The binder covers a face of a YdgH/BhsA/McbA-like domain-containing protein made up of its N-terminal loop, one side of a helix, and neighboring strands with the loop that joins them. The binder is a nanobody of 121 residues, and each chain is numbered sequentially, without an antibody numbering scheme. All structures and binding effects described here are computed, not measured.

Target sequence: MQQFAKGSVPAGYSEIGHVSVSGQATLNDVEKALEAKAAELGGDAIVITAAGGDNKMHGNAIVYKADA

Starting nanobody: EVQLVESGGGLVQPGGSLTLSCAASGFTSDYYDDAWYRQAPGKKRELVAGITLYDRTNYMDSVKGRFTISRDNAKNSVYLQMNSLRAEDTAVYYCARVEFDYYSPSTYEHWGQGTLVTVSS

Here is the predicted structure of the unmutated complex.
């Protein structure tokens, strides 16, 4: 699963969806959960658009697929 | 008060190297993406390289293998190592940071003033 910085998606990728997670224990759990949801959509890459929280962390990502 | 200040630009011959630095100050969040953008006269600003909050890097195709983005959190600095410079790399280079809000899904975009890189023989 590729990760791009926000605003940094290279040519050759198309947006295919958005995924969200909440209630995660760690920032690493946010990453893993977002990537897992993106893979379920058939995505090849994500841009994380939200990440934060204390004990119940949240995350959002835009899911991209590489163009054929 | 947050600031991003770029430095290290200058005049260099084709095939040469430069290291750009971006000093970050006043940020209280540890959750951010950083990137370098560039804008040549008469052209749109374009992404050069990005580094995510998880230290994942990405590059535009024309700079892959020549440029390297890095970050030193202890020095609050972001770097762009530019090798094998070409005339088409001539531009004003900007450091940008997307700060993730700690408590909400909000983000805040910050930009530096830019540093000029000129590649000419």
């Amino acid at each position: 699963m590729q990760q791009f910085a926000k605003g940094s998606v290279p040519a050759g990728y198309s947006e295919i969806g958005h995924v969200s997670v909440s209630g995660q224990a760690t920032l690493n759990d946010v990453e893993k959960a977002l990537e897992a949801k993106a893979a379920e959509l058939g995505g090849d890459a994500i841009v994380i658009t939200a990440a934060g929280g204390d004990n119940k962390m949240h995350g959002n990502a835009i899911v991209y697929k590489a163009d054929a | 008060e947050v600031q991003l200040v770029e430095s290290g630009g200058g005049l260099v011959q084709p095939g040469g190297s430069l290291t750009l630095s971006c000093a970050a100050s006043g940020f209280t969040s540890d959750y951010y993406d950083d990137a370098w953008y560039r804008q040549a006269p008469g052209k749109k600003r374009e992404l050069v390289a990005g580094i995510t909050l998880y230290d994942r890097t990405n590059y535009m195709d024309s700079v892959k293998g020549r440029f390297t983005i890095s970050r030193d959190n202890a020095k609050n600095s972001v770097y762009l190592q530019m090798n094998s410079l070409r005339a088409e790399d001539t531009a004003v280079y900007y450091c940008a940071r997307v700060e993730f809000d700690y408590y909400s899904p909000s983000t805040y975009e910050h930009w530096g003033q830019g540093t000029l890189v000129t590649v000419s023989s």

Each candidate is built on the current lead and compared with it, beginning with the starting nanobody. Every replacement is in the binder.

The T52Y mutation is predicted to compromise affinity for the target severely. In CDR2, T52 hydrogen-bonds to target Q3 and fits against Q3, F4 and A5 in the N-terminal loop. The tyrosine candidate has no reliable bound model, but a large ring probably cannot fit where the small threonine sits.

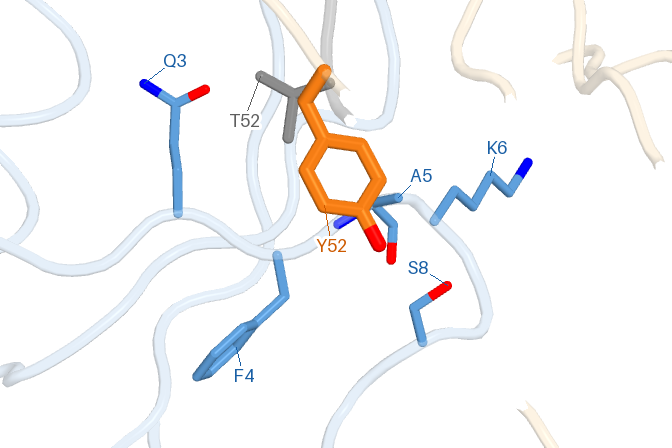
T52Y laid onto the earlier design's pose, with the old side chain in gray, the new one in orange, and target Q3, F4, A5, K6 and S8 in blue. In every panel, a dashed line is a polar contact in that particular model; the text follows the consensus of the predictions, so the two can differ.

The bottom line on V98E is that predicted binding is essentially unaffected. V98 in CDR3 rests against target K6, and glutamate keeps that contact while adding a salt bridge. Meanwhile, binder D33 loses its hydrogen bond to the K6 backbone. The gain and the loss may cancel, which is a reason to check the neighbors of any new charge pair.

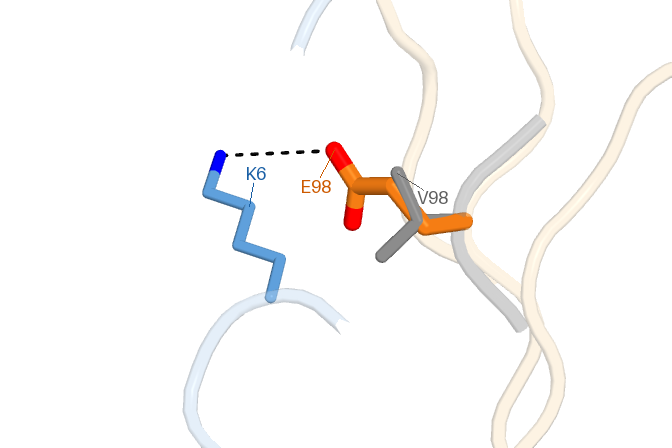
V98E beside target K6.

If I51L is tested, it should come out about level with the current lead. Either side chain at this CDR2 position only grazes target A5, so exchanging these hydrophobic isomers changes little at the interface. Binder Y54 picks up a contact with target Q3, without evident benefit.

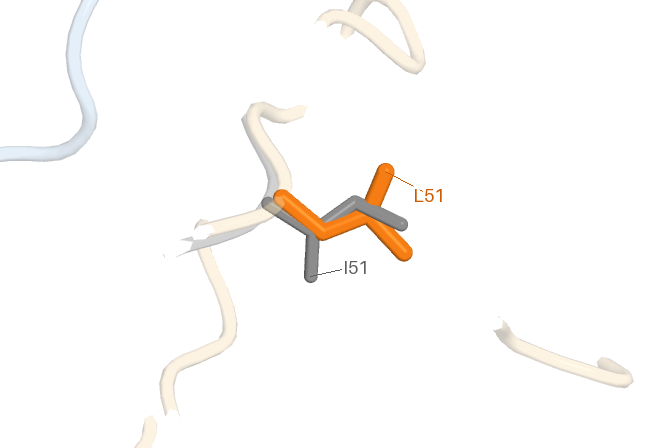
I51L, with no target residue near enough to be drawn.

For Y54F/F100Y, the computed verdict is neutral for binding. In CDR2, removing the hydroxyl of Y54 costs a hydrogen bond to the backbone of target L27, although the ring still lies against L27, E31 and I48 and now meets Q3. In CDR3, Y100 keeps the phenylalanine's contacts with target I48, T49 and A50 and adds a hydrogen bond to the I48 backbone. Binder T52 also loses contact with target F4. The replacements may offset each other, or each may matter little.

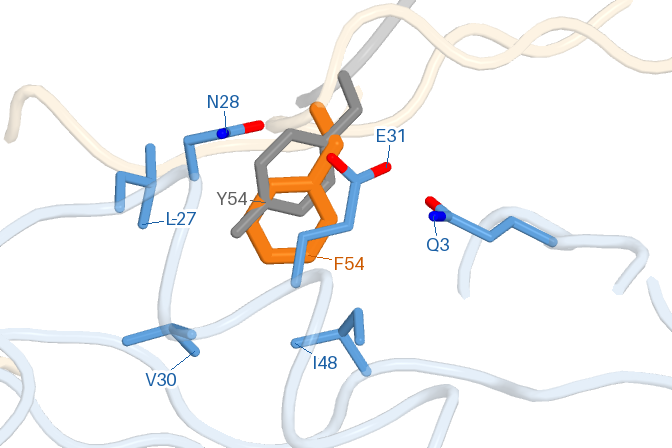
Y54F among target Q3, L27, N28, V30, E31 and I48.

The predicted call on D33E is that it does next to nothing to binding. D33 in CDR1 touches target A5 and hydrogen-bonds to the K6 backbone. The longer glutamate does both and also leans on K6, suggesting that a carboxylate can serve at either length. Elsewhere, binder Y54 gains contact with target Q3 while binder L53 loses target I48. The current lead stays as it is.

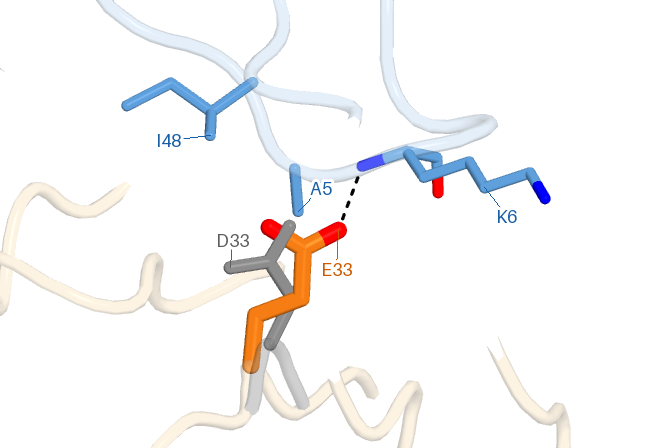
D33E with target A5, K6 and I48.

After D33I, the binder is expected to bind far more loosely. Isoleucine is branched and nonpolar, and its side chain cannot make the aspartate's hydrogen bond to the backbone of target K6. That is a plausible cause, though the complex is too uncertain to show the new contacts.

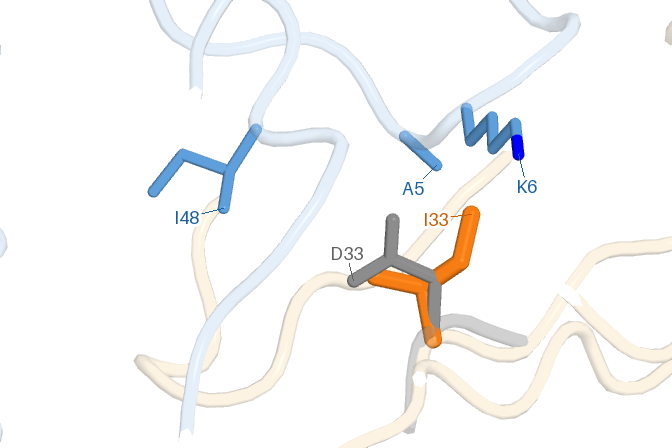
D33I superimposed on the earlier design's pose, near target A5, K6 and I48.

The R56N mutation sharply compromises predicted affinity. R56 in CDR2 forms salt bridges with E31 and E35 on the target helix, hydrogen-bonds to the backbone of target M1, and lies along Q3. Asparagine is short and neutral, so it presumably cannot link the helix and the N-terminus in this way. No dependable bound arrangement emerges for it.

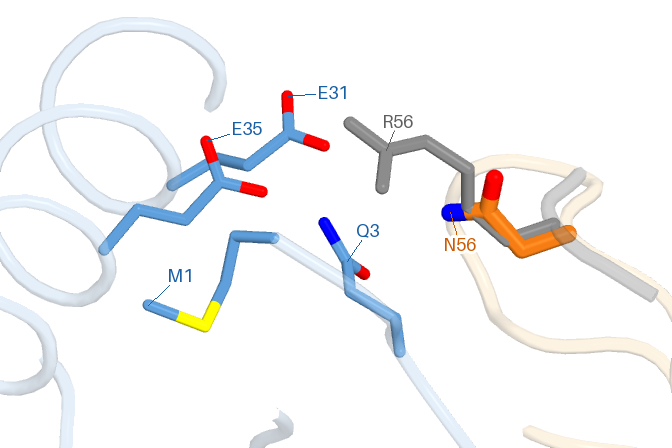
R56N with target M1, Q3, E31 and E35.

The bottom line on D33N/Y103V is much poorer predicted binding. Asparagine keeps roughly the shape of D33 but removes its charge beside target A5 and K6. Valine removes a CDR3 ring that only brushes target D54 and H58. The lost carboxylate is a reasonable suspect, given the glutamate and isoleucine results, but with paired replacements and no trustworthy structure, the blame cannot be assigned.

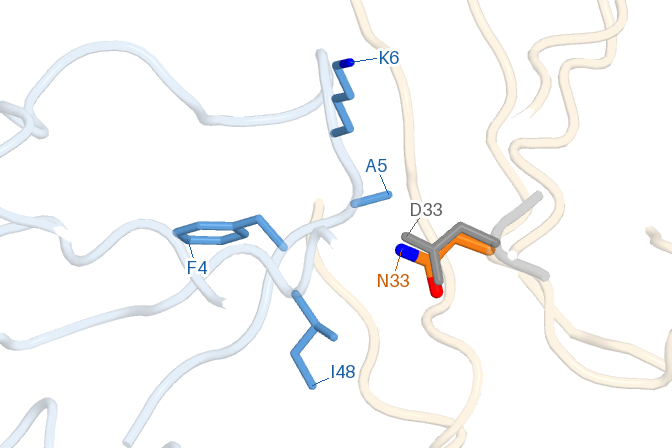
D33N with target F4, A5, K6 and I48.

If R56Q is tested, it should come out far behind the current lead. Glutamine reaches farther than asparagine and can still form hydrogen bonds, yet this candidate cannot be placed on the target with confidence either. Polarity alone appears to be no substitute for arginine's reach and positive charge opposite target E31 and E35.

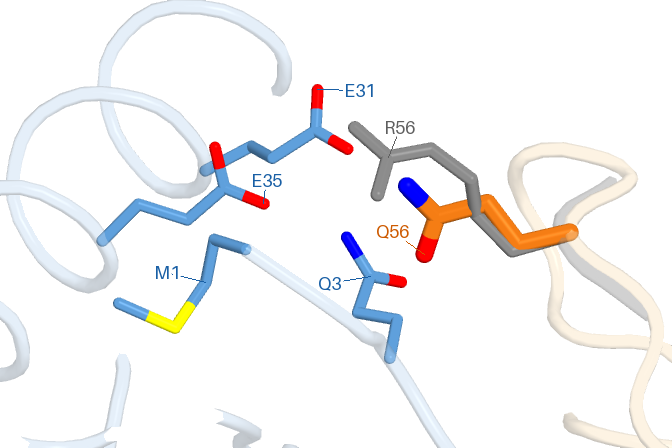
R56Q laid onto the earlier design's pose, with target M1, Q3, E31 and E35.

For S104Y, the computed verdict is destabilizing for binding. S104 in CDR3 makes only glancing contact with target H58, so the existing contacts do not explain the loss, and the new ones are uncertain. A bulky ring might crowd the interface or alter the loop's shape. The starting nanobody remains the current lead.

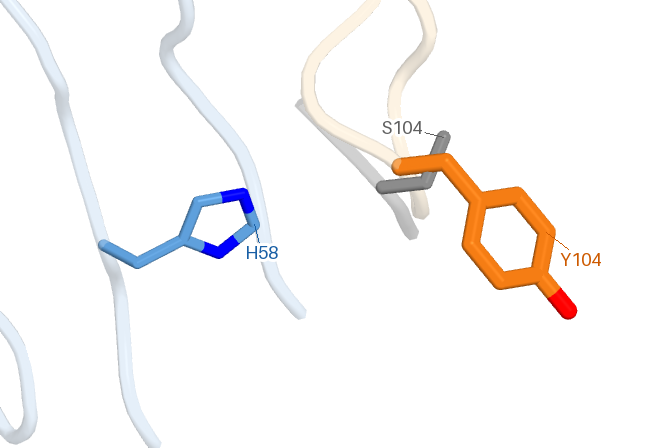
S104Y beside target H58.

The predicted call on Y102R is that it enhances binding. Y102 in CDR3 lies against target G53 and D54 and hydrogen-bonds to both. Arginine keeps the backbone-to-backbone hydrogen bond with G53 and trades the other contacts for a salt bridge with D54. Next door, binder Y103 now settles against D54 and hydrogen-bonds to it. The gain may come from the charge pairing, the better-placed neighbor, or both. Y102R is carried forward in the current lead.

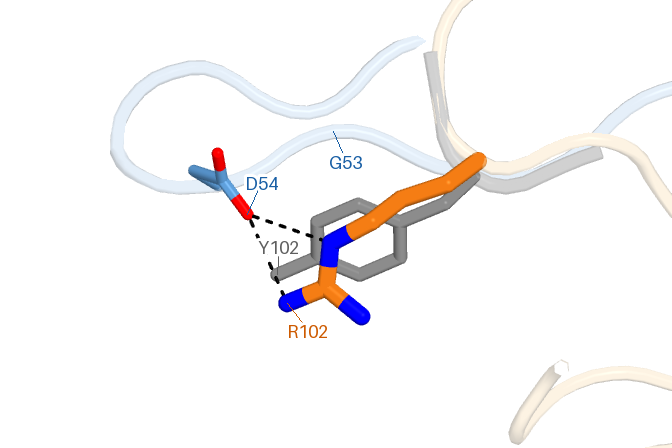
Y102R with target G53 and D54.

After R56S, the binder is expected to bind much more loosely. Serine has neither the charge to pair with target E31 and E35 nor, presumably, the length to reach the M1 backbone. Like the two amides tried here, it yields no convincing bound structure, and R56 stays.

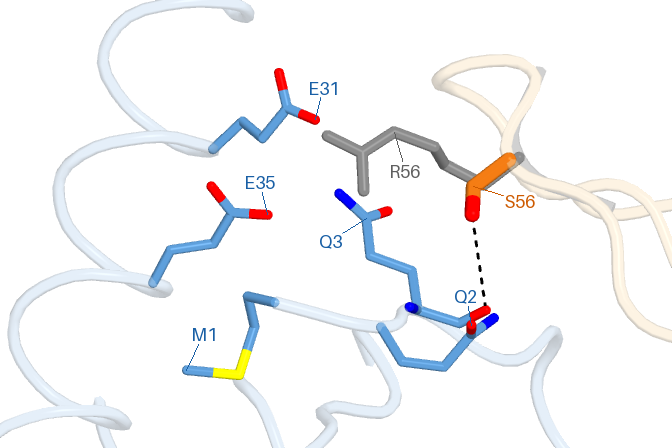
R56S with target M1, Q2, Q3, E31 and E35.

The Y54H/Y103R double mutation is predicted to compromise affinity heavily. In the current lead, binder Y54 contacts target Q3, L27, E31 and I48 and hydrogen-bonds to the L27 backbone, while binder Y103 engages target D54. Histidine is smaller and more polar, which may suit L27 and I48 poorly, and arginine may not reproduce the tyrosine's fit against D54 despite its complementary charge. The bound geometry is unresolved, and either replacement could be responsible.

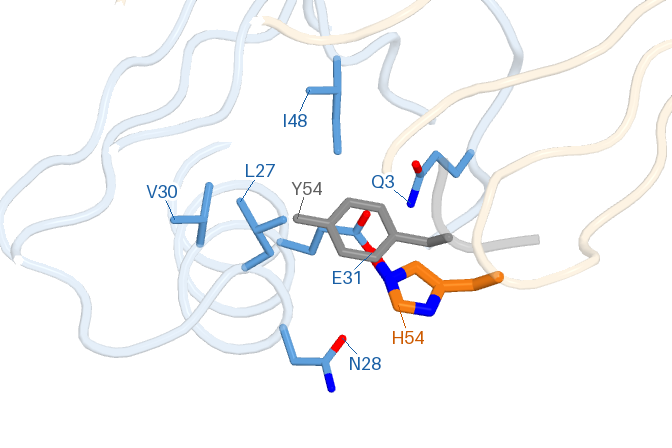
Y54H among target Q3, L27, N28, V30, E31 and I48.

The bottom line on Y54F/P105D is improved predicted binding. F54 gives up the hydrogen bond to the backbone of target L27 but keeps the ring's contacts. In CDR3, P105 only skims target T49, A50 and N60, whereas aspartate sits against A50 and hydrogen-bonds to H58 and N60. Binder R102 also gains a hydrogen bond to the backbone of target G53, and binder L53 loses contact with target L27. The new polar contacts of D105 are an appealing explanation, but neither replacement is tried alone. Both join Y102R in the current lead.

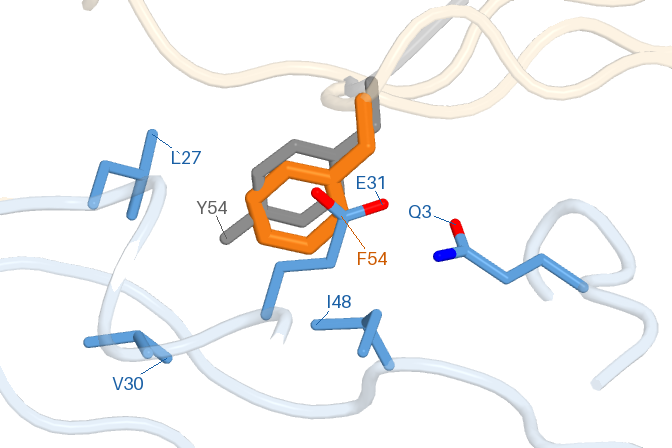
Y54F with target Q3, L27, V30, E31 and I48.

If R102W is tested, it should come out behind the current lead. Tryptophan keeps the hydrogen bonds to target G53 and spreads over L27, A51, G52, G53 and M57, while binder framework residue Y37 gains a hydrogen bond to the backbone of target G7. However, the salt bridge to target D54 disappears, binder Y31 loses target G52 and M57, and binder D105 loses its hydrogen bond to target N60. The large ring seems to win its contacts at its neighbors' expense.

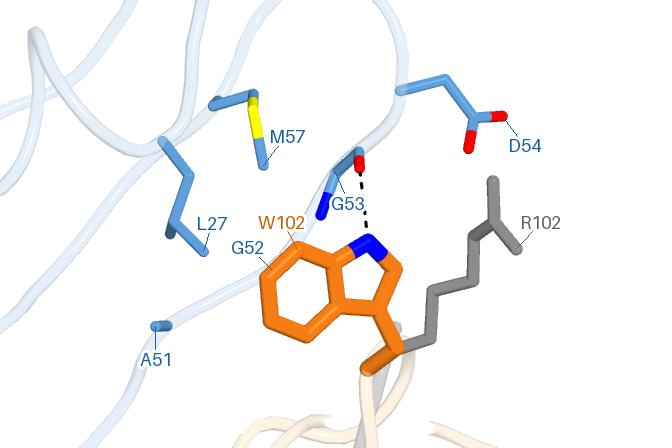
R102W with target L27, A51, G52, G53, D54 and M57.

For R102Y, the computed verdict is destabilizing for binding. The restored tyrosine touches target G53 and hydrogen-bonds to D54, but lacks arginine's salt bridge and its hydrogen bonds to the G53 backbone. Binder L53 regains contact with target L27, evidently without making up the difference. Arginine thus outranks tyrosine in this background too, and it is kept.

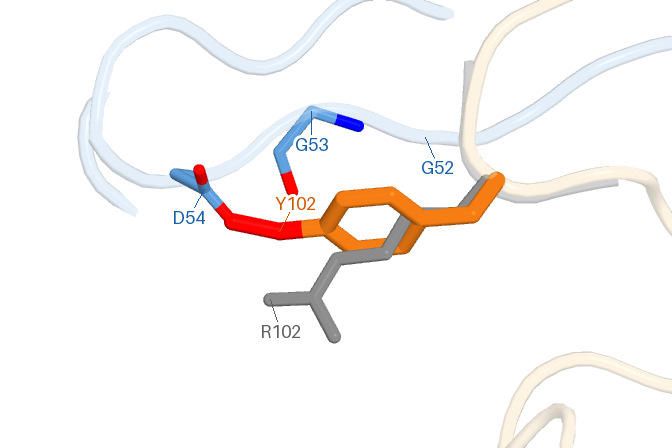
R102Y with target G52, G53 and D54.

The predicted call on Y31L is that it enhances binding. Y31 in CDR1 rests on target L27, G52 and M57, whereas leucine scarcely reaches L27, A51 and G52. Binder R102 gains contact with target G52 but loses its salt bridge to D54. These contacts do not readily explain the improvement, although a smaller side chain may give CDR3 room to settle. Y31L is carried forward.

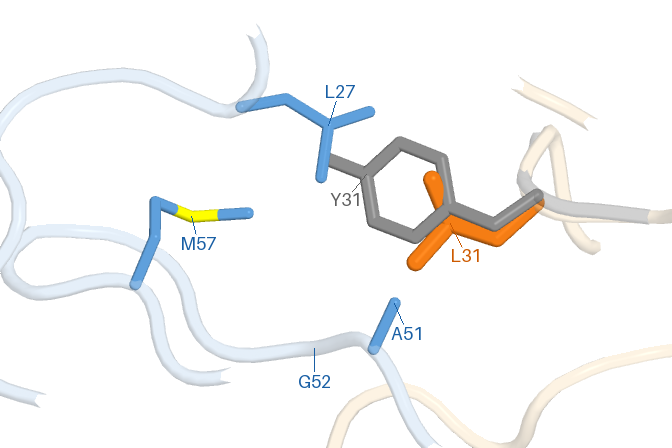
Y31L with target L27, A51, G52 and M57.

The best design overall carries Y31L/Y54F/Y102R/P105D. It is predicted to bind far better than the starting nanobody, and its interface is modelled with moderate confidence.

Final nanobody: EVQLVESGGGLVQPGGSLTLSCAASGFTSDLYDDAWYRQAPGKKRELVAGITLFDRTNYMDSVKGRFTISRDNAKNSVYLQMNSLRAEDTAVYYCARVEFDRYSDSTYEHWGQGTLVTVSS

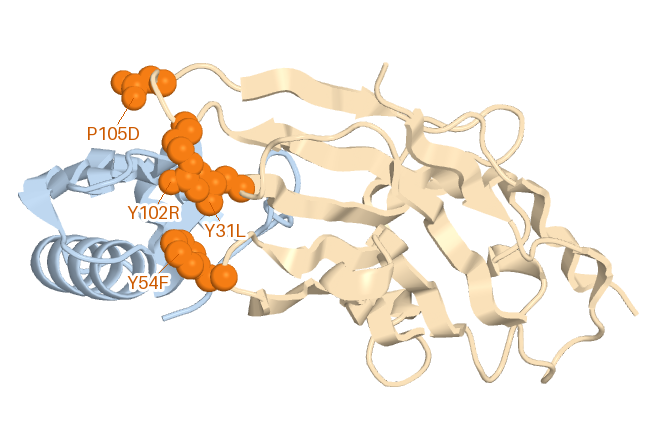
The whole final complex, with the target in pale blue, the binder in pale orange, and side chains that differ from the start as orange spheres.

Against this target, the predictions favor a binder that holds the N-terminal loop and the helix with well-matched polar side chains. Binder position 56 calls for arginine, long and positive, opposite target E31 and E35. Position 33 suits an acid, aspartate or glutamate, that can hydrogen-bond to the backbone of target K6, and position 52 suits a small threonine beside target Q3. Hydrophobic binder residues L53, F54 and F100 cover the patch around target I48, and the hydroxyl at position 54 appears dispensable.

Along the target's strands and their connecting loop, the predictions prefer arginine at binder position 102 to tyrosine or tryptophan. Its fit along the backbone of target G53 may matter as much as its charge, since the best design lacks the D54 salt bridge. They also prefer leucine to tyrosine at position 31 and, in combination with F54, an aspartate at 105 that can hydrogen-bond to target N60. They argue against shorter neutral residues at 56, a nonpolar isoleucine at 33, and bulky rings at 52 or 104, and they give no reward for an added contact that comes at the cost of those around it.